# Shaping a nanobody against a DUF2007 domain-containing protein

The starting design is a nanobody that rests its three binding loops, CDR1, CDR2 and CDR3, against a largely helical patch of a DUF2007 domain-containing protein. Every structure here is a prediction, and every verdict on binding is drawn from those predictions without any measurement.

Target sequence: MTGDDVRVFRHPNALLVSHVHNVLASAGLVPTLRNMTLGGGAGELPPGECEPEVWVPAGHRLRAEALVEEALDGPAEPPPDWRCPACGEWLEGAFDACWQCNRERPR

Starting nanobody: QVQLQESGGGLVQPGGSLRLSCAASGDISRFILYGWYRQSPGKQRELVATIFNGGIAMHVYSVKGRFTISRENAKNAWYLQMNSLKPEDTGVYYCHALGRTYGDSWGQGTQVTVSS

Predicted complex (target, then binder):
């Protein structure tokens, strides 16, 4: 870890924090996890800072914060409904892929 | 309290397809992350795929391109479409939901067996 990293997400649920980390890693933002093993007890460290955290290099802060917000809160308007190009099924905008044929939403 | 119930498991030949469904009962408005895990014989339960409330989906490398998670907002349900199934996909599949506050919900599991 460098002194240039910044925290972009903190939450008592380690599983949620791990999933947020994975989203940021998939986007190439080079996240790191902190406090993942301390949430269950006193251990060798002070018990006061038990919440799991995700950190990114400072240069990625704005992109990381935007992606966390999108993941957790979603777009302000629902995406438009769409038709699967492979099988013709109409899908509600909230579906990112066709439930019948597995084809991803076209751009 | 929210209860989750899987369906759609079964026995299928290699190369086949299955579609798992998770139906939730109760108030799911507090959930922000929906997922599927599996436990193969002799192994620990492992993540397969997740989808956030905002629509961002993630799949582990071993299933990417073959499995797709999706969510249906109007029906309190999410799905795992499994194509090109392999014997190593055999296991018990669990649906999972997670809220912002501490606490999560798990289904009881549905067996998927890929065998000739």
């Amino acid at each position: 870890m460098t002194g240039d990293d910044v925290r972009v997400f903190r939450h008592p649920n380690a599983l949620l924090v791990s999933h947020v980390h994975n989203v940021l890693a998939s986007a190439g933002l080079v996240p790191t996890l902190r406090n993942m093993t301390l949430g269950g007890g006193a251990g060798e460290l002070p018990p006061g800072e038990c919440e799991p955290e995700v950190w990114v290099p400072a240069g990625h802060r704005l992109r990381a914060e935007a992606l966390v917000e999108e993941a957790l809160d979603g777009p302000a308007e629902p995406p438009p409904d769409w038709r699967c190009p492979a099988c013709g099924e109409w899908l509600e905008g909230a579906f990112d892929a066709c439930w019948q044929c597995n084809r991803e939403r076209p751009r | 309290q929210v209860q989750l119930q899987e369906s759609g498991g079964g026995l299928v030949q290699p190369g086949g397809s299955l579609r798992l469904s998770c139906a939730a009962s109760g108030d799911i408005s507090r959930f922000i992350l929906y997922g599927w895990y599996r436990q193969s014989p002799g192994k620990q339960r492992e993540l397969v795929a997740t989808i956030f409330n905002g629509g961002i989906a993630m799949h582990v490398y071993s299933v990417k391109g073959r499995f797709t998670i999706s969510r249906e907002n109007a029906k309190n349900a999410w799905y795992l479409q499994m194509n090109s199934l392999k014997p190593e996909d055999t296991g018990v599949y669990y649906c999972h939901a997670l809220g912002r506050t501490y606490g999560d919900s798990w289904g009881q599991g549905t067996q998927v067996t890929v065998s000739s």

Residues are numbered sequentially along each chain, without an antibody numbering scheme.

The binder's Ile32 and Leu98 lie against the target's Leu16, while Phe52 covers the target's His19, Val20, Val23, Ala71 and Leu72. The binder's Arg100 forms a salt bridge with the target's Asp73, and the framework reaches the target's Phe95 and Trp99. Each round edits the reference, meaning the best design so far.

## CDR2 and its neighbours

What happens when the binder takes Gly54 to Asp and Asp104 to Glu? Gly54, in CDR2, makes a backbone hydrogen bond with the target's Ala71, while Asp104, in CDR3, only grazes the target's Leu15. The pair is predicted to improve binding greatly and becomes the reference.

Asp54 hydrogen-bonds to the target's His19 and rests on Ala71, whereas Glu104 just brushes the target's Asn13. The pose shifts, bringing the binder's Phe52 over the target's Leu15, Leu16 and His19. A carboxylate is a good partner for histidine, so Asp54 is the likelier contributor, though the edits are not tested apart.

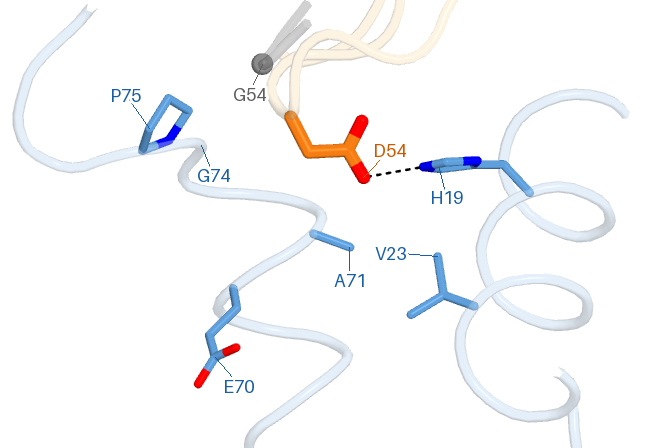
Gly54 to Asp near the target's His19 and Ala71, with the old residue gray, the new side chain orange and target residues blue. Dashes in these pictures mark polar contacts in a single prediction; the discussion ignores those that don't recur across predictions.

How does the binder respond to Leu33 to Ile with Phe52 to Tyr? Leu33, in CDR1, touches the target's Leu16, and Phe52 lies on Leu15, Leu16 and His19. These edits are predicted to impair binding severely. The variant has no reliable placement, so its contacts cannot be read. Altered branching or an added hydroxyl could each disturb this shared hydrophobic patch.

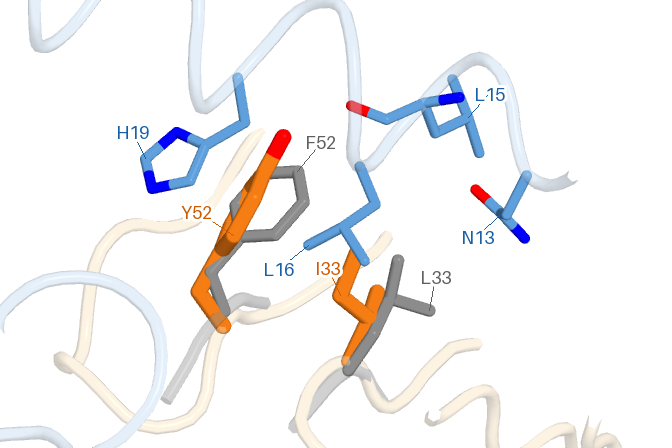
Phe52 to Tyr and Leu33 to Ile, overlaid on the earlier pose beside the target's Leu15, Leu16 and His19.

What does Phe52 to Tyr do alone? The original ring sits on the target's Leu15, Leu16 and His19. Predicted binding is again far weaker, with no trustworthy pose, so this edit is damaging by itself. Tyrosine adds only a hydroxyl, which suggests that the site lacks either room or a polar partner for it.

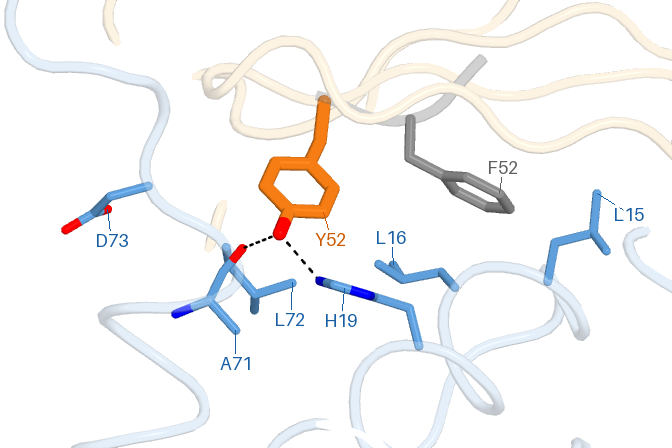
Phe52 to Tyr among the target's Leu15, Leu16, His19 and Leu72.

Does Phe52 to Trp with Leu98 to Thr suit the surface? Phe52 covers the target helix around Leu16, and Leu98, in CDR3, meets the target's His11 and Asn13. The prediction is a large loss of binding, with no settled pose. The bigger ring may crowd the helix, but threonine's share of the effect is unknown.

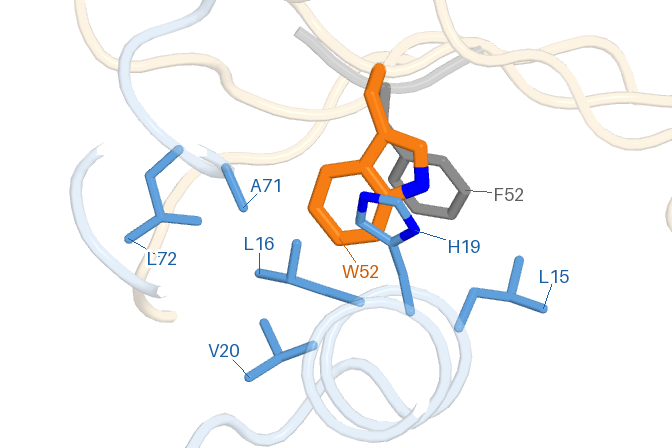
Phe52 to Trp, placed on the earlier pose near the target's Leu15, Leu16 and His19.

What comes of Leu33 to Phe with Phe52 to Trp? Both original binder residues touch the target's Leu16. Together the edits are expected to impair binding sharply, and the complex cannot be modelled with confidence. Enlarging two side chains on the same patch may overfill it.

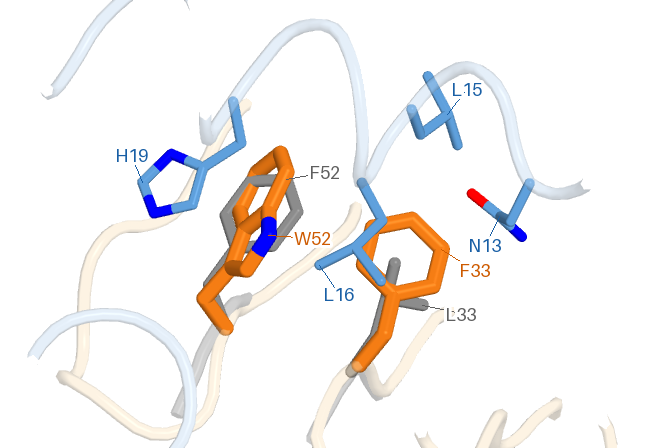
Phe52 to Trp and Leu33 to Phe, superimposed on the earlier pose by the target's Leu15, Leu16 and His19.

How does Asp54 to Asn fare? The binder's aspartate hydrogen-bonds to the target's His19 and touches Ala71. This edit is predicted to impair binding, so Asp54 stays. In a different pose, Asn54 leaves His19 and bonds to the target's backbone at Asp73, Gly74 and Pro75. The two side chains are nearly the same size, which suggests that the carboxylate helps hold the more favorable arrangement.

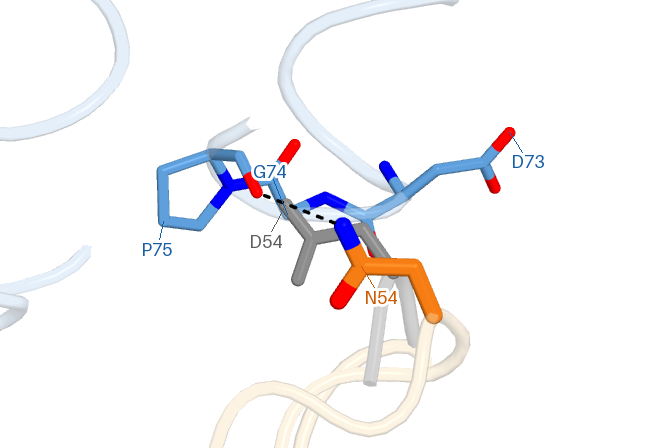
Asp54 to Asn near the target's Asp73, Gly74 and Pro75, with the old binder laid onto the new pose.

What follows from Phe52 to His with Glu104 to Leu? Phe52 lies on the target's Leu15, Leu16 and His19, while Glu104 scarcely reaches Asn13. Modelled binding falls steeply, and no dependable pose emerges. A smaller, more polar ring is probably a poor partner for leucines, although the edit at 104 may also contribute.

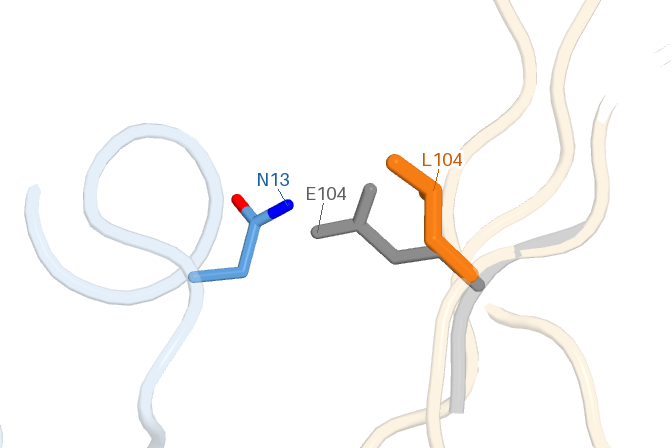
Glu104 to Leu, overlaid on the earlier pose near the target's Asn13.

What about Phe52 to Leu with Asn53 to Gly? Beside Phe52's contact with the target helix, the binder's Asn53 hydrogen-bonds to the backbone of the target's Leu72 and Asp73. The combination is predicted to impair binding heavily, leaving the placement uncertain. Leucine lacks the flat ring face and glycine has no side chain to bond with, so either loss could loosen CDR2.

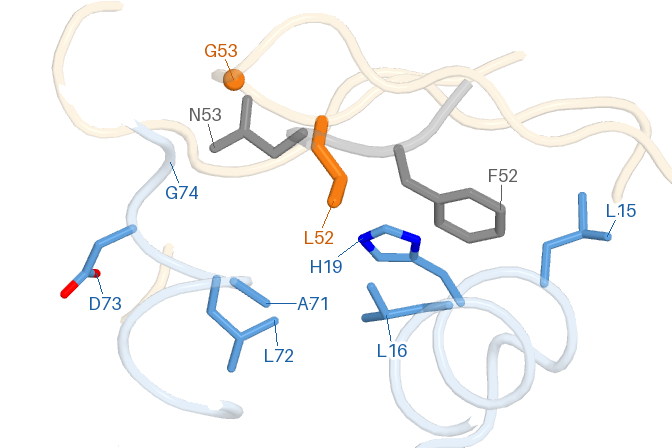
Phe52 to Leu and Asn53 to Gly beside the target's Leu16, His19, Leu72 and Asp73.

And Phe52 to Leu with Arg100 to Ser? Phe52 rests on the target's Leu15, Leu16 and His19, and Arg100, in CDR3, forms salt bridges with the target's Glu69 and Asp73. Much poorer binding is predicted, again without a reliable pose, so the reference stands. Serine cannot supply the charge pairing, but this round cannot separate that loss from the loss of the ring.

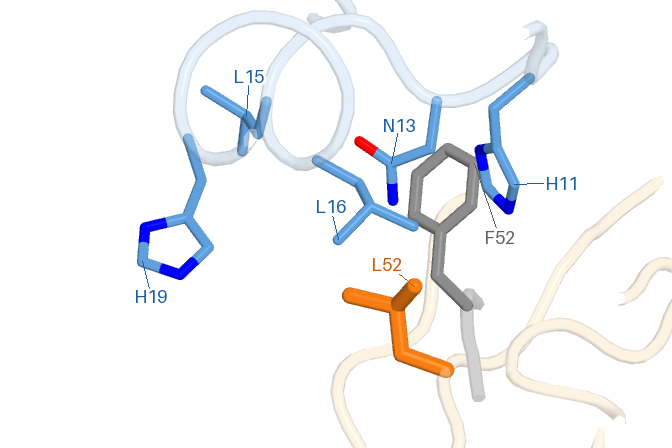
Phe52 to Leu near the target's Leu15, Leu16 and His19.

## Around the target's His11, Leu16 and His19

What is the effect of Ile32 to Val with Tyr102 to Gly? The binder's Ile32, in CDR1, touches the target's Leu72, while its Tyr102, in CDR3, has no lasting target contact. These edits are predicted to improve binding, and both enter the reference.

Val32 touches the target's Leu16 as well as Leu72. The backbones of the binder's Gly99, Arg100 and Gly102 now hydrogen-bond to the target's His11, although Asn53 gives up its bond to Asp73. Glycine's flexibility may let CDR3 settle against His11, and valine may fit more neatly between the leucines. Neither edit can be credited alone.

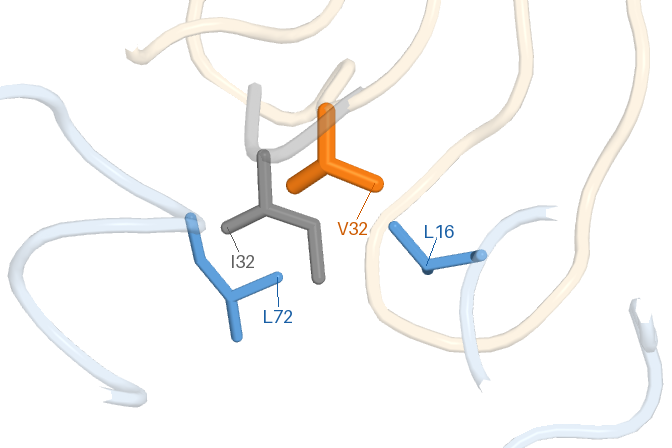
Ile32 to Val beside the target's Leu16 and Leu72.

Does Ile56 to Val make a difference? This CDR2 residue leans on the target's His19. Predicted binding is essentially unchanged, and the reference keeps isoleucine. Valine makes the same contact, so the extra carbon appears to matter little.

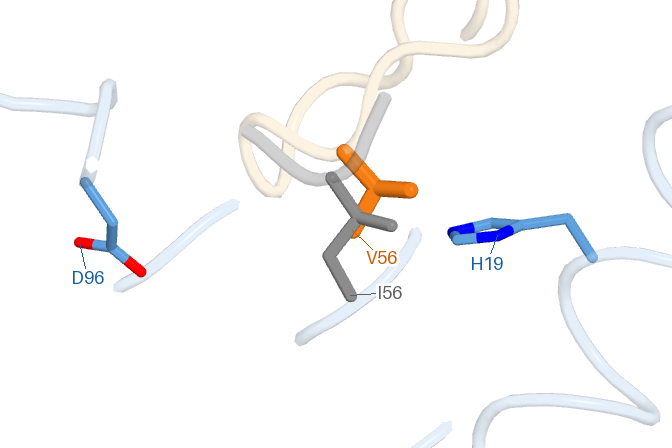
Ile56 to Val with the target's His19 and Asp96.

What does Leu98 to Val bring? The binder's leucine now touches the target's His11, Asn13 and Leu16. The edit is predicted to improve binding and is carried forward. Val98 keeps only the Asn13 contact, and the binder's Met58 leaves the target's Leu15, so the contacts do not explain the gain. A compact, branched side chain might support the shape of CDR3 better.

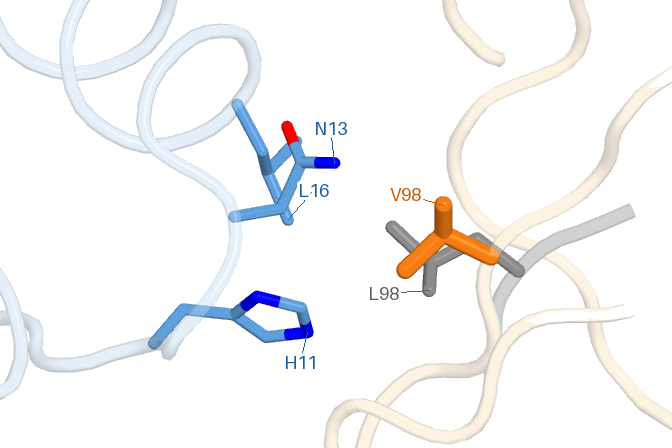
Leu98 to Val near the target's His11, Asn13 and Leu16.

## The target's Leu72–Asp73 edge and His11 loop

How do Leu33 to Trp and Asn53 to Asp play out? The binder's Leu33 lies on the target's Leu15 and Leu16, while Asn53 touches Leu72 and Asp73 and hydrogen-bonds to the Leu72 backbone. The pair is predicted to impair binding greatly, and no credible pose is found. Tryptophan may be too bulky, while aspartate cannot donate a side-chain hydrogen bond and could repel the target's Asp73.

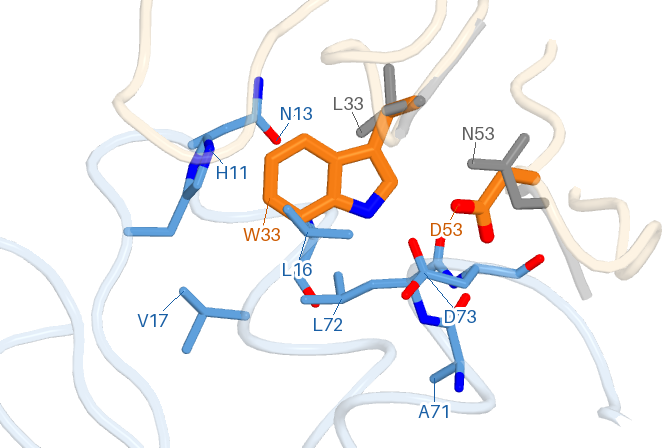
Leu33 to Trp and Asn53 to Asp, laid onto the earlier pose near the target's Leu16, Leu72 and Asp73.

What happens with Arg30 to Lys and Asn53 to Leu? Arg30, in CDR1, forms a salt bridge with the target's Asp73, and Asn53 bonds to the target's Leu72 backbone. Computed binding is far worse. Lys30 holds no steady contact, Leu53 touches Leu72 and Asp73 without the hydrogen bond, and the binder's Leu33 leaves the target's Leu15. Keeping a positive charge and nonpolar contact apparently does not replace those polar links.

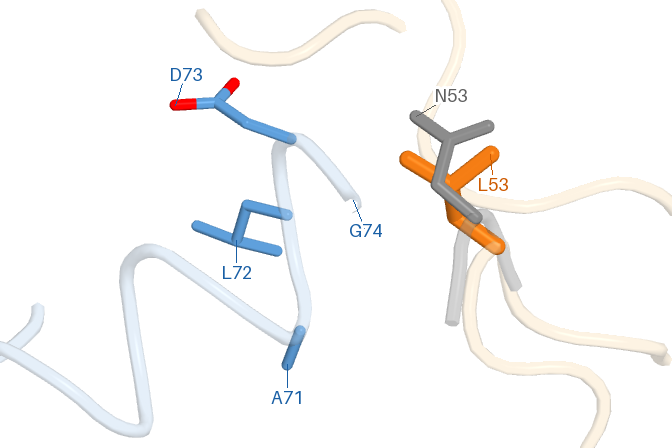
Asn53 to Leu beside the target's Ala71, Leu72, Asp73 and Gly74.

What do Asn53 to Ile and Asp54 to His do? The original binder residues hydrogen-bond to the target's Leu72 backbone and His19, respectively. A large drop in binding is predicted. Ile53 lies along the target's Leu72, Asp73 and Gly74, His54 bonds to the backbone of Glu70 and Asp73, and the binder's Phe52 loses the target's Leu15. The new contacts seem unable to make up for the original bonds.

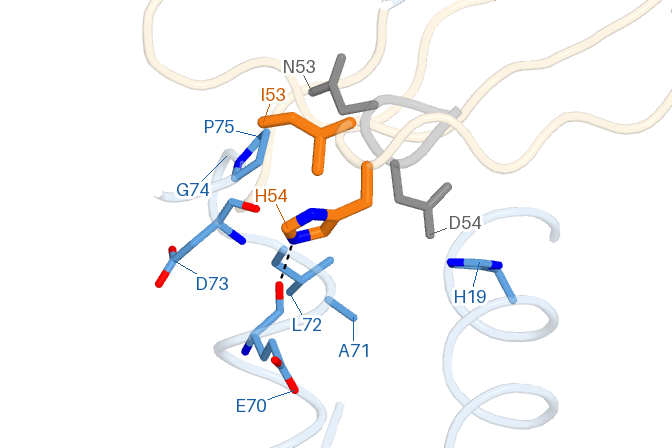
Asp54 to His and Asn53 to Ile near the target's His19, Glu70, Leu72 and Asp73.

How does CDR3 take Val98 to Ser with Gly102 to Asp? Val98 touches the target's Asn13, and Gly102 makes a backbone hydrogen bond to the target's His11. The edits are predicted to impair binding and are not kept. Ser98 only skims His11 and Asn13, while Asp102 lacks glycine's bond and sits near the target's negatively charged Glu51. Looser packing and charge repulsion are both plausible causes.

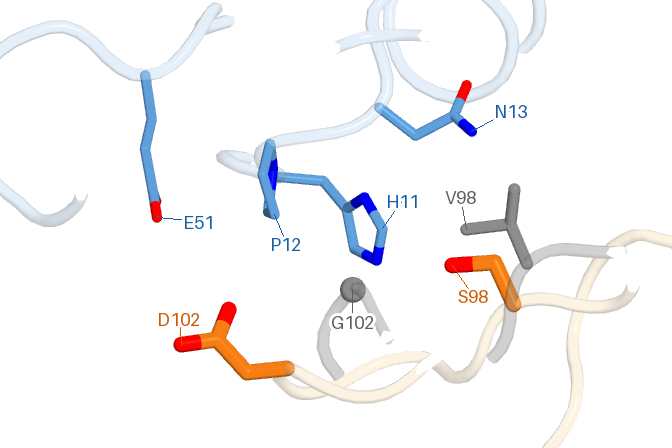
Val98 to Ser and Gly102 to Asp near the target's His11, Asn13 and Glu51.

What results from Asn53 to Gln with Asp54 to Leu? Asn53 bonds to the target's Leu72 backbone, and Asp54 to the target's His19. This pair is expected to impair binding severely. Gln53 still touches Leu72 and Asp73, and Leu54 rests on Ala71, Gly74 and Pro75, but both hydrogen bonds disappear. The binder's Phe52 also loses the target's Leu15. Short polar side chains probably match the spacing here better.

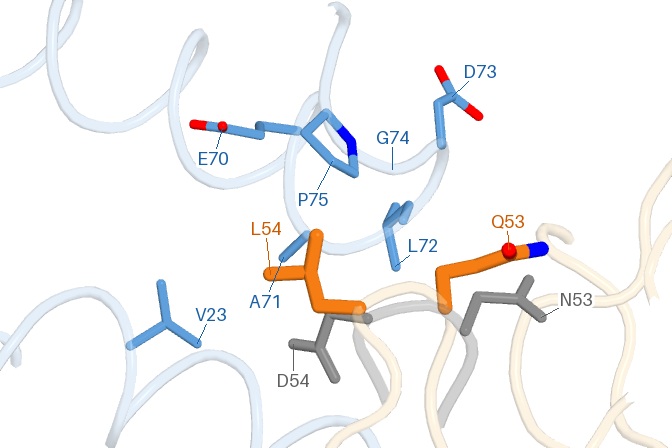
Asp54 to Leu and Asn53 to Gln near the target's Ala71, Leu72, Asp73 and Pro75.

## The resulting interface

The best design carries Ile32 to Val, Gly54 to Asp, Leu98 to Val, Tyr102 to Gly and Asp104 to Glu. It is predicted to bind far better than the start, with moderate confidence in the modelled interface.

Final nanobody: QVQLQESGGGLVQPGGSLRLSCAASGDISRFVLYGWYRQSPGKQRELVATIFNDGIAMHVYSVKGRFTISRENAKNAWYLQMNSLKPEDTGVYYCHAVGRTGGESWGQGTQVTVSS

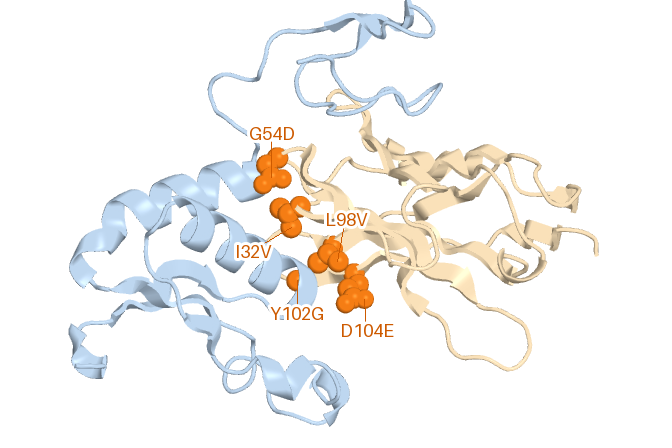
The whole final complex, with the target pale blue, the binder pale orange and side chains that differ from the start shown as orange spheres.

## What this target wants from a binder

The predictions favor closely fitted hydrophobic side chains over the target's Leu15, Leu16 and His19. The binder's Phe52 is central, supported by Leu33 and by Val32, which also reaches the target's Leu72. Every variant replacing Phe52 loses its reliable pose, though only tyrosine is tested alone. Binder position 56 accepts either isoleucine or valine.

Around that patch, the predictions favor specific polar partners: the binder's Asp54 for the target's His19, Asn53 for the Leu72 backbone, and Arg30 and Arg100 for Asp73. The evidence is most direct for Asp54, since the others change only in pairs. In CDR3, the favored design has a compact Val98 against the target's Asn13 and a flexible Gly102 in a stretch of backbone that bonds to His11.

The predictions argue against extra bulk or polarity at binder position 52, large rings at 33, and giving up the hydrogen bonds at 53 and 54 for other contacts. They also suggest keeping acidic binder side chains away from the target's Glu51 and Asp73.